Target: the universal stress protein from Deltaproteobacteria bacterium HGW-Deltaproteobacteria-2, MFAPKNILVPTDFSKYADAALKIAVDMAVTYDANIYLLHAVDNTISRKSLDYGIRYEEIKQIEENSISSSAERLKKQAAAIIKSDKVKVVFDTKLGDPSEIILKEQKAKKVDLIVIASHGKSGIVRYLMGSVATKVAKSAKCPVMVVKI

Starting minibinder: MARRRRKWRVVEVDVSGMSDEEVDRVVDEMEARMAERRRRLGLPDPDPDADPDDPYVYAYPIAPIDGILRFALTGPFDPEEFEEDVAFLRARR

The predicted pose of the binder on its target:
């Protein structure tokens, strides 16, 4: 029987991630489920900056700033989208490759549904988010619902 | 404003033995069925800029696990339409 109780919702704070969260909230109300709202701070591009002579301490500061702002942004996203007081939200931020982080969190939090946005091929930014959804859908050990925009 | 909560229903199809291309065709066919249902009901196609409070009809694919492809269906439910969706998926292979 399909009745998720722990729903993982990755977000990059885009309108596409907003759409995925909206659908996940609708399910959480129906199934009385918790939502784990996750932001993965992607550090792969910033770490390549070391190859161009950017100092390690500057990279660490960028990463720390991104991590420190994430909790506030997650709360703002949740407040804008989640109107029901029956939905419990757990916020989390992890540093790393988004697809790897999502898959690790699915196992660590015993997630039984992942809801993730998928983009059509328009614009380079949207393609990268779609690439994460594709990798997660192929590798996850729980159901992965894909929200197409 | 009497209907505030969306009801979800899940339909399944056994896709074991299907190629990825065949699975994609099943997903495309289900999307086409939802698009026709939206046109009949006067509802818009999916739009990332749409008001999140607007009513909608979709079939969200859930990646296959153990050879079972699932769709999470939204929208106004007519018991006959739900049974037609089940029958459509069972007629595959």
């Amino acid at each position: 029987m399909f009745a998720p109780k722990n729903i993982l919702v990755p977000t990059d704070f885009s309108k596409y991630a907003d759409a995925a969260l909206k659908i996940a909230v609708d399910m959480a109300v129906t199934y009385d489920a918790n939502i784990y709202l996750l932001h993965a701070v992607d550090n792969t591009i910033s770490r390549k900056s070391l190859d161009y002579g950017i100092r390690y301490e500057e990279i660490k500061q960028i990463e720390e700033n991104s991590i420190s702002s994430s909790a506030e942004r997650l709360k703002k996203q949740a407040a804008a989208i989640i109107k029901s007081d029956k939905v419990k939200v757990v916020f989390d931020t992890k540093l790393g490759d988004p697809s790897e982080i999502i898959l690790k969190e699915q196992k660590a939090k015993k997630v039984d549904l992942i809801v993730i946005a998928s983009h059509g091929k328009s614009g380079i930014v949207r393609y990268l988010m779609g690439s994460v959804a594709t990798k997660v859908a192929k590798s996850a050990k729980c159901p992965v619902m894909v929200v197409k925009i | 404003m009497a209907r505030r909560r969306r009801k979800w229903r899940v339909v399944e199809v056994d896709v074991s033995g299907m190629s990825d291309e065949e699975v994609d065709r099943v997903v495309d066919e289900m999307e086409a069925r939802m698009a026709e249902r939206r046109r009949r009901l006067g509802l818009p196609d999916p739009d990332p800029d749409a008001d999140p409070d607007d009513p909608y009809v979709y079939a969200y694919p859930i990646a296959p696990i153990d050879g079972i492809l699932r769709f999470a269906l939204t929208g106004p439910f007519d018991p006959e339409e739900f049974e037609e969706d089940v029958a459509f998926l069972r007629a595959r292979r």

The structures here, and every effect on binding, are a prediction model's reasonable guesses; nothing was measured.

## P46I

The first candidate changes one loop residue of the binder. In the starting design, Pro46 makes no steady contact with the target. P46I swaps its rigid ring for a branched, greasy side chain.

The candidate scores below the starting design in silico, so the working design stays as it was. Ile46 only grazes the target's Lys148. Elsewhere, the binder's Val27 now packs against Ile124, and Asp28 hydrogen-bonds to the backbone of Gly123. Those look like gains, so the contacts don't explain the drop.

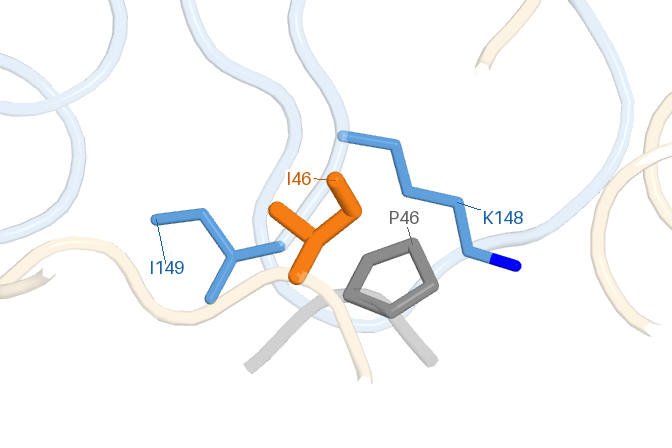
Close-up of P46I, with the old side chain in gray, the new one in orange and the target's Lys148 and Ile149 in blue. Here and below, any dashes link polar atoms that lie close in one sampled model; the text goes by what most predictions agree on, which may be fewer bonds.

## D49Y/Y56F

Two loop positions change together. Asp49 has no steady partner on the target, while Tyr56 lies against the target's Ile23. D49Y brings in a large aromatic ring; Y56F keeps the ring but removes its hydroxyl.

This pair underperforms the working design in the prediction and is not kept. Tyr49 does find a surface, packing on the target's Lys15, and Phe56 holds on to Ile23. The binder's Ile62 also picks up Val144. Again the contacts offer no clear reason, and the two mutations can't be judged separately.

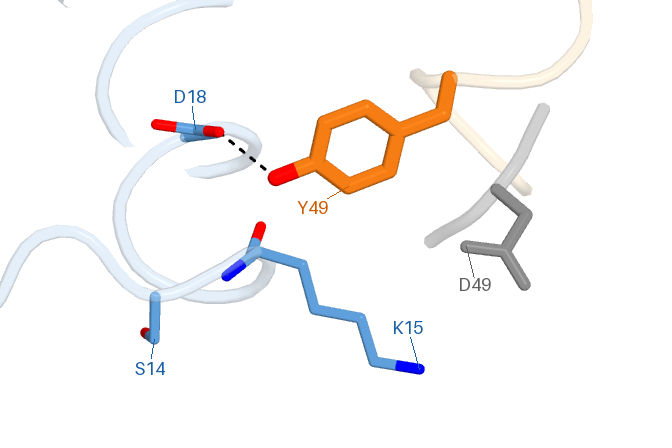
Close-up of D49Y near the target's Ser14, Lys15 and Asp18, with the old binder laid onto the new pose.

## V57A/A63N

Val57 makes no steady target contact. Ala63 does more: its small side chain packs on the target's Ala137, and its backbone pairs with that of Val144. V57A trims a side chain, and A63N puts a polar amide where a methyl group was.

The modelled interface deteriorates badly, and the working design is unchanged. The model no longer places the binder with confidence, so there are no new contacts to read. One plausible factor is that Asn63 sets a polar group against nonpolar Ala137, though V57A may share the blame.

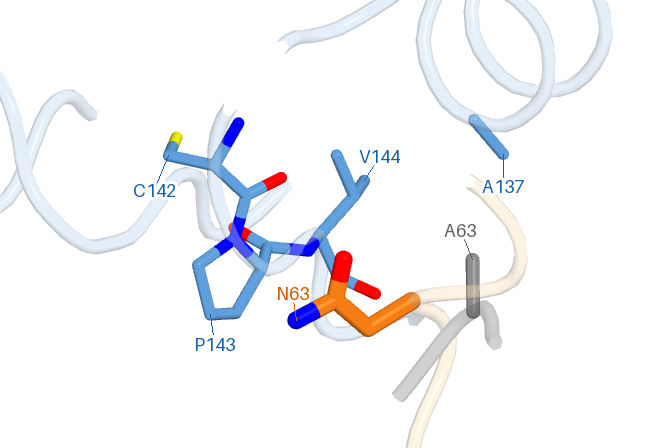
Close-up of A63N with the target's Ala137, Cys142, Pro143 and Val144, the variant laid onto the earlier design's pose.

## R6K/P48Y

Arg6, in a loop near the binder's start, packs on the target's Asp26, forms a salt bridge with it, and makes a backbone hydrogen bond to Thr30. Pro48, in another loop, packs on Ile149. R6K preserves the positive charge, while P48Y adds a bulky ring with a hydroxyl.

The candidate comes out behind in the prediction, and neither mutation is carried forward. Here too the binder's placement becomes uncertain. Since Lys keeps the charge that Asp26 favors, lost charge is not an obvious cause, and the model doesn't show which mutation matters more.

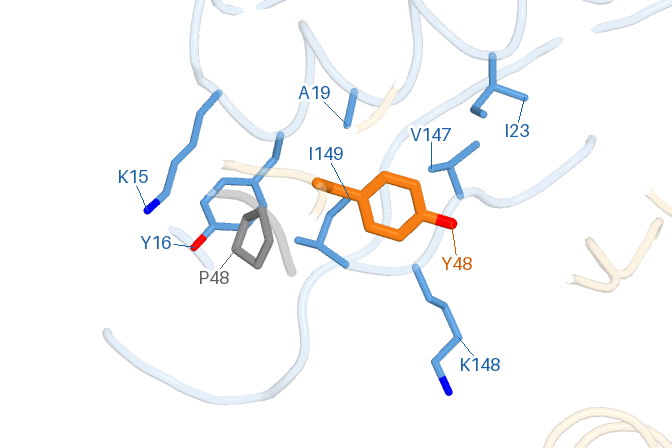
Close-up of P48Y among the target's Lys15, Tyr16, Ala19, Ile23, Val147, Lys148 and Ile149, the variant laid onto the earlier design's pose.

## R5I/R6Y/P48F

This candidate returns to two of those positions. Arg5 packs on the target's Val29; Arg6 and Pro48 have the contacts just described. R5I and R6Y both remove a positive charge, and P48F installs a purely hydrophobic ring.

Predicted affinity is about level with the working design, which therefore stays in place. Ile5 and Tyr6 have no steady contacts, so the salt bridge from position 6 to Asp26 is gone. Phe48, however, packs on Lys15, Ala19 and Ile149, and the binder's Glu31 gains a hydrogen bond to Ser122. The new aromatic packing may roughly offset the lost charge pairing.

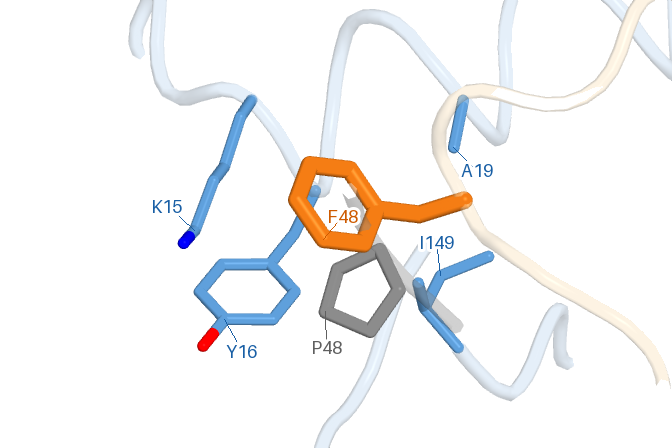
Close-up of P48F with the target's Lys15, Tyr16, Ala19 and Ile149.

## T74V

Thr74 sits on the binder's third strand without a steady target contact. T74V exchanges its hydroxyl for a methyl group, leaving the size nearly the same.

The candidate outperforms the working design in silico and replaces it. Val74 itself merely brushes the target's Asp26. The clearer change is at the binder's Tyr56, which now packs on Asp26 and hydrogen-bonds to it, while Ile65 loses its packing on Cys142. The benefit may therefore be indirect, coming through Tyr56's new polar contact.

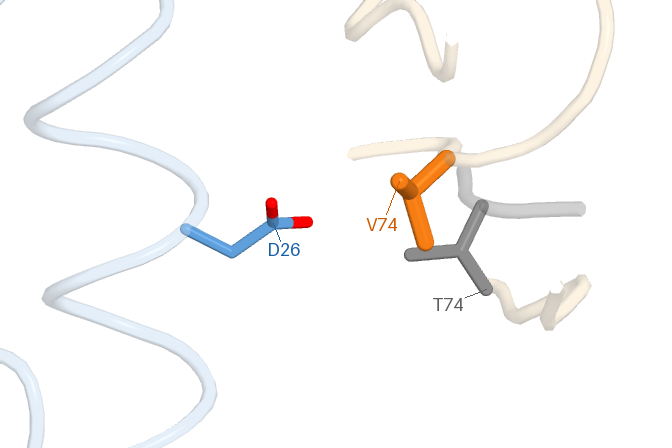
Close-up of T74V with the target's Asp26.

## P46I/A50F/A63V

P46I returns, now with two partners and on the new background. Pro46 still has no steady contact, Ala50 only grazes the target's Lys22, and Ala63 keeps its backbone pairing with Val144. All three mutations add hydrophobic bulk in loops.

The modelled interface improves, and all three mutations join the working design. Phe50 packs on Ala19, Lys22 and Ile23, with a backbone hydrogen bond to Lys22. Val63 packs on Leu128, Ala137 and Val144 while keeping the backbone pairing. Ile46 makes just a slight contact with Ile149. Filling nonpolar surface at positions 50 and 63 is the likely reason, though the mutations were not separated.

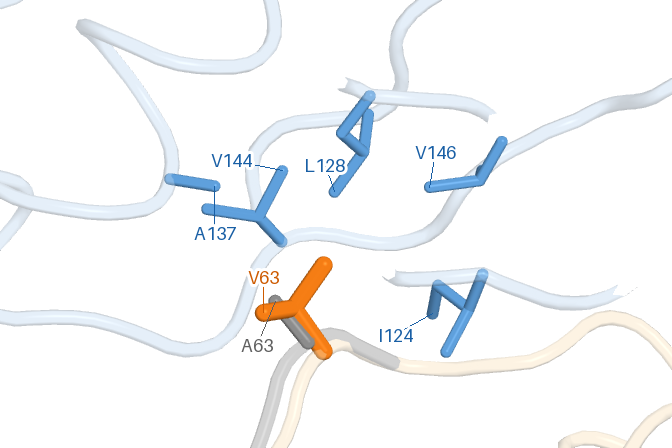
Close-up of A63V with the target's Ile124, Leu128, Ala137, Val144 and Val146.

## Y56K

Tyr56 now packs on the target's Ile23 and Asp26 and hydrogen-bonds to Asp26. Y56K replaces the aromatic ring with a flexible, positively charged chain that could, on paper, suit Asp26.

Predicted affinity decreases, and Tyr56 stays. Lys56 finds no steady partner, and the binder's Phe50 loses its packing on Ala19. With only one mutation, the reading is simpler: the opposite charge probably doesn't make up for the aromatic surface and hydroxyl that Tyr supplied.

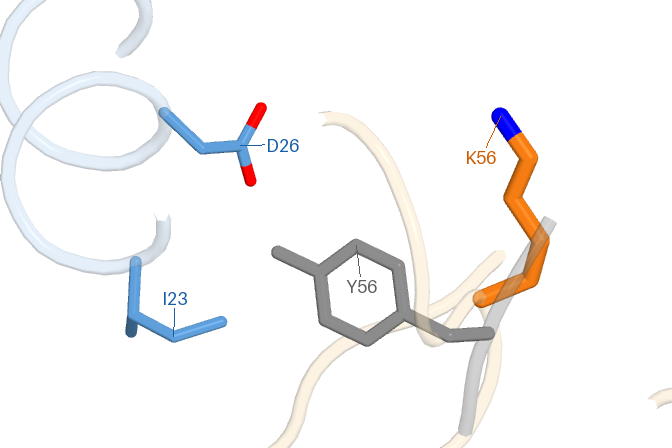
Close-up of Y56K with the target's Ile23 and Asp26.

## D24A/D49R/V74A

Asp24, on the binder's first helix, is heavily engaged. It packs on the target's Gly123, Val125 and Arg126, its side chain hydrogen-bonds to the backbone of Ile124, Val125 and Arg126, and it forms a salt bridge with Arg126. Asp49 and Val74 only graze Lys22 and Asp26. D24A removes the acid, D49R reverses a charge and V74A shrinks a side chain.

The candidate falls far behind in the prediction and is dropped. Ala24 and Ala74 have no steady contacts, although Arg49 makes a backbone hydrogen bond to Lys22. The binder's Asp20, Pro48 and Phe50 each lose a packing partner too. Losing Asp24's charge and hydrogen bonds is the likeliest cause, but the trio doesn't prove it.

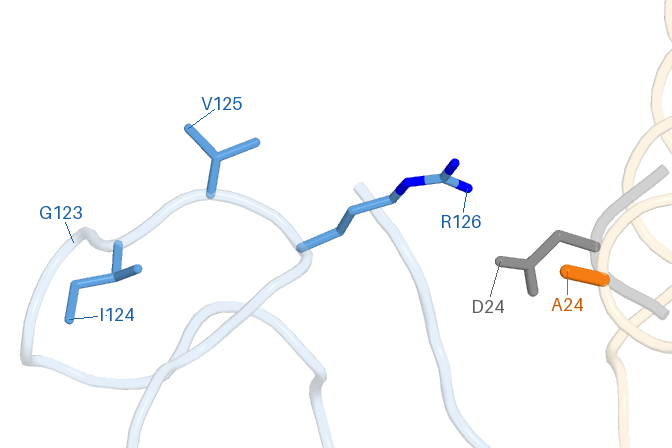
Close-up of D24A with the target's Gly123, Ile124, Val125 and Arg126.

## I65F

Ile65, in a loop, makes only a slight contact with the target's Cys142. I65F offers a larger, flat hydrophobic side chain at the same spot.

This one scores below the working design in silico, so Ile65 remains. Locally, Phe65 looks productive, packing on Lys141, Cys142 and Pro143. Elsewhere, Phe50 loses both its packing on Ala19 and its backbone hydrogen bond to Lys22, and Pro52 loses Lys22. The bulkier ring may gain its contacts at the expense of those.

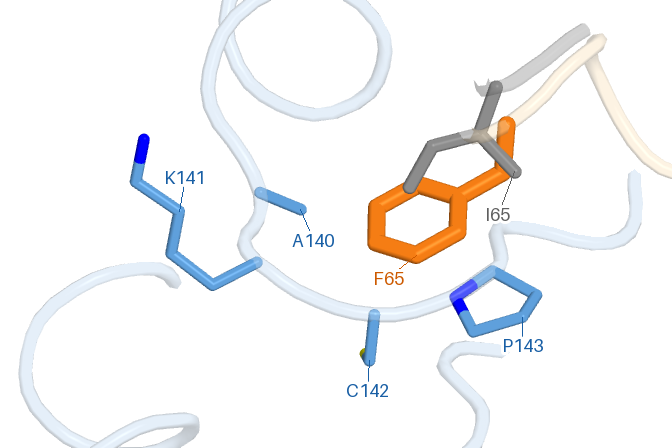
Close-up of I65F with the target's Ala140, Lys141, Cys142 and Pro143.

## D47E/P61S/I62M

Asp47 barely meets the target's Ile149. Its two partners here lie on the binder's second strand: Pro61 packs on Ile124 and pairs through its backbone with Val146, and Ile62 packs on Phe2, Pro143 and Met145. D47E lengthens an acid, P61S makes a nonpolar residue small and polar, and I62M swaps a branched chain for a flexible one.

The modelled interface is far worse, and the working design holds. The binder can't be placed confidently, so no contacts can be compared. Weaker hydrophobic packing from Ser61 is one possible reason, but nothing isolates it.

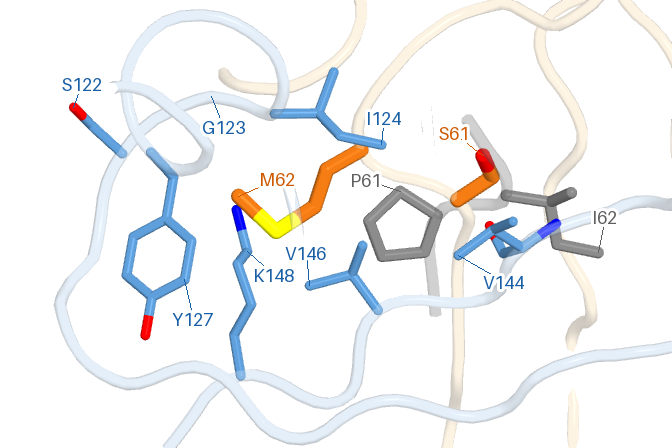
Close-up of P61S and I62M with the target's Ser122, Gly123, Ile124, Tyr127, Val144, Val146 and Lys148, the variant laid onto the earlier design's pose.

## I65Q/E81T

Position 65 changes again, this time to a polar residue. Ile65 still only grazes Cys142, and Glu81, on the binder's second helix, has no steady target contact. I65Q introduces an amide; E81T removes a negative charge.

The pair comes out ahead in the prediction and becomes the working design. Gln65 hydrogen-bonds to the backbone of the target's Cys142, and the binder's Pro52 now packs on Asp26. Thr81 remains without a contact. The polar match at position 65 is a reasonable explanation, although any contribution from E81T is unknown.

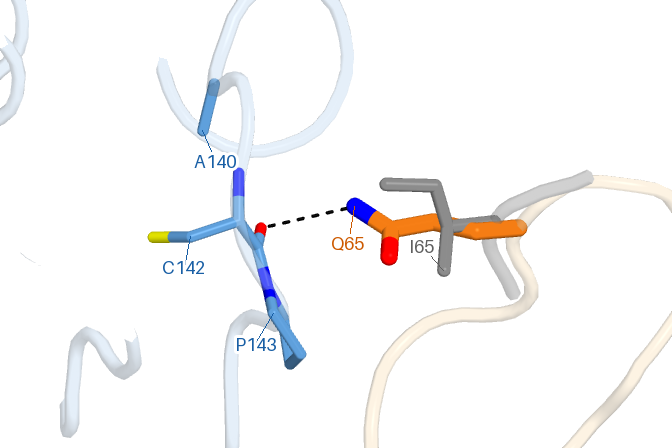
Close-up of I65Q with the target's Ala140, Cys142 and Pro143.

## K7D/R70W

Lys7 packs on the target's Asp26 and forms a salt bridge with it. Arg70, on the third strand, just touches Pro143. K7D reverses a charge, and R70W trades another for a large aromatic ring.

The candidate underperforms in silico and is set aside. Asp7 has no steady contact, while Trp70 packs on Phe2. The binder's Arg6 takes up a salt bridge with Asp26, but Asp24 and Asp28 each lose a hydrogen bond. Placing a negative charge near Asp26 is probably unfavorable, and Arg6 seems to compensate only in part.

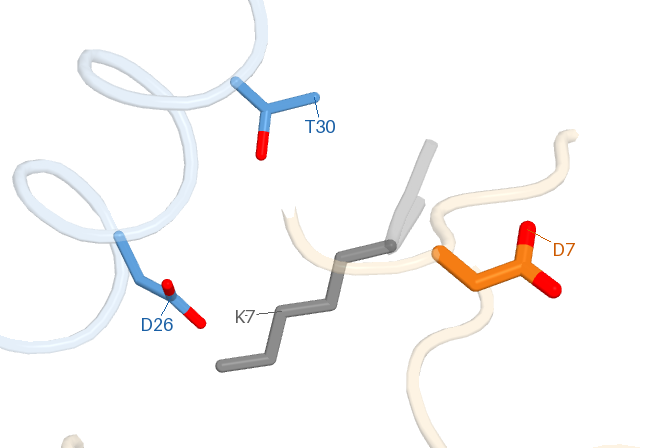
Close-up of K7D with the target's Asp26 and Thr30.

## E31Q/D49R/L69F

Glu31, on the first helix, forms a salt bridge with the target's Lys148. Asp49 and Leu69 make only slight contacts, with Lys22 and Ile124. E31Q neutralizes an acid, D49R reverses a charge, and L69F enlarges a hydrophobic side chain.

Predicted affinity decreases sharply, leaving the working design as it was. None of the three new residues has a steady contact. The binder's Trp8 gains a hydrogen bond to Asp26, but Pro52 and Tyr56 stop packing there. Neutral Gln31 can't form the salt bridge to Lys148, which may explain part of the loss.

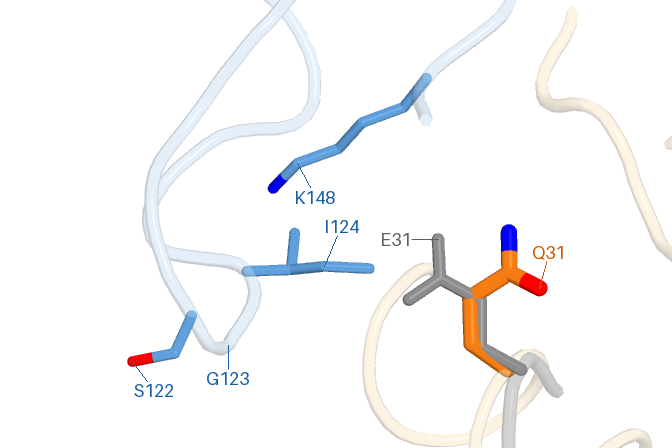
Close-up of E31Q with the target's Ser122, Gly123, Ile124 and Lys148.

## P52A/P61F

Pro52 packs on the target's Asp26; Pro61 packs on Ile124 and pairs through its backbone with Val146. P52A trims the first, and P61F turns the second into a large aromatic residue.

The candidate lands far below the working design in the prediction, and both prolines stay. Ala52 only skims Lys22. Phe61 keeps the backbone pairing and packs on Val146 and Lys148, but no longer on Ile124. Meanwhile, Asp24 loses its hydrogen bonds to the backbone of Ile124 and Val125. The bulk of Phe61 may disturb that neighborhood, though P52A could also contribute.

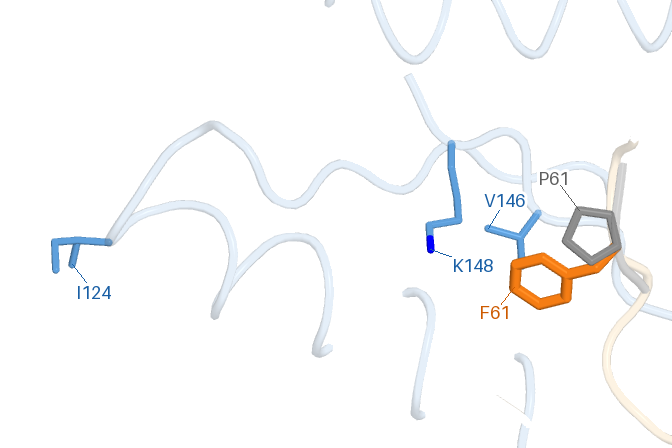
Close-up of P61F with the target's Ile124, Val146 and Lys148.

## The best design

The best design overall is the one carrying P46I/A50F/A63V/I65Q/T74V/E81T, and it is predicted to be far better than the start: MARRRRKWRVVEVDVSGMSDEEVDRVVDEMEARMAERRRRLGLPDIDPDFDPDDPYVYAYPIVPQDGILRFALVGPFDPETFEEDVAFLRARR

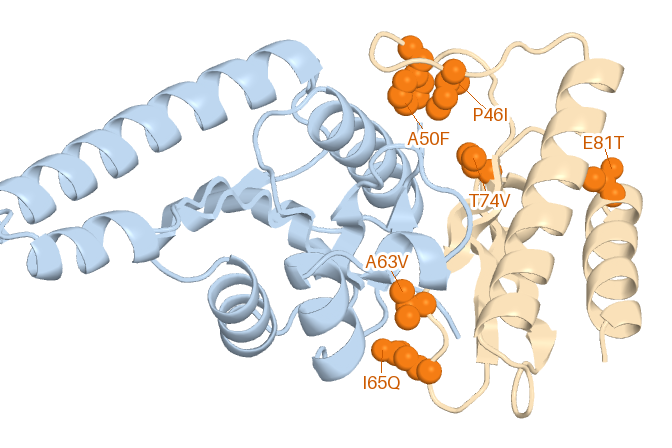
The whole complex, with the target in pale blue, the binder in pale orange and the side chains that differ from the start as orange spheres.

## What this target wants from a binder

The predictions favor acids on the binder's first helix. Asp24 serves the target's Arg126 and the neighboring backbone, and Glu31 pairs with Lys148. Candidates that lost either acid fell far behind, though always with other mutations present. Near the target's Asp26, the model favors a positive charge at position 7 and Tyr at position 56, where Lys did worse.

Hydrophobic side chains suit the surface around Ala19, Ile23, Leu128 and Ala137: Phe at position 50 and Val at position 63, where Asn appeared in a much weaker candidate. On the second strand, Pro61 and Ile62 are best left alone, since the combinations that altered them did poorly. Position 65 favors a polar side chain that can reach the backbone of Cys142, and Phe there cost contacts elsewhere.

Two cautions remain. P46I scored worse alone but was part of a better combination later, so its value may depend on its surroundings. And a new contact is no guarantee: Tyr49, Phe65 and Trp70 all gained packing in candidates that fell behind.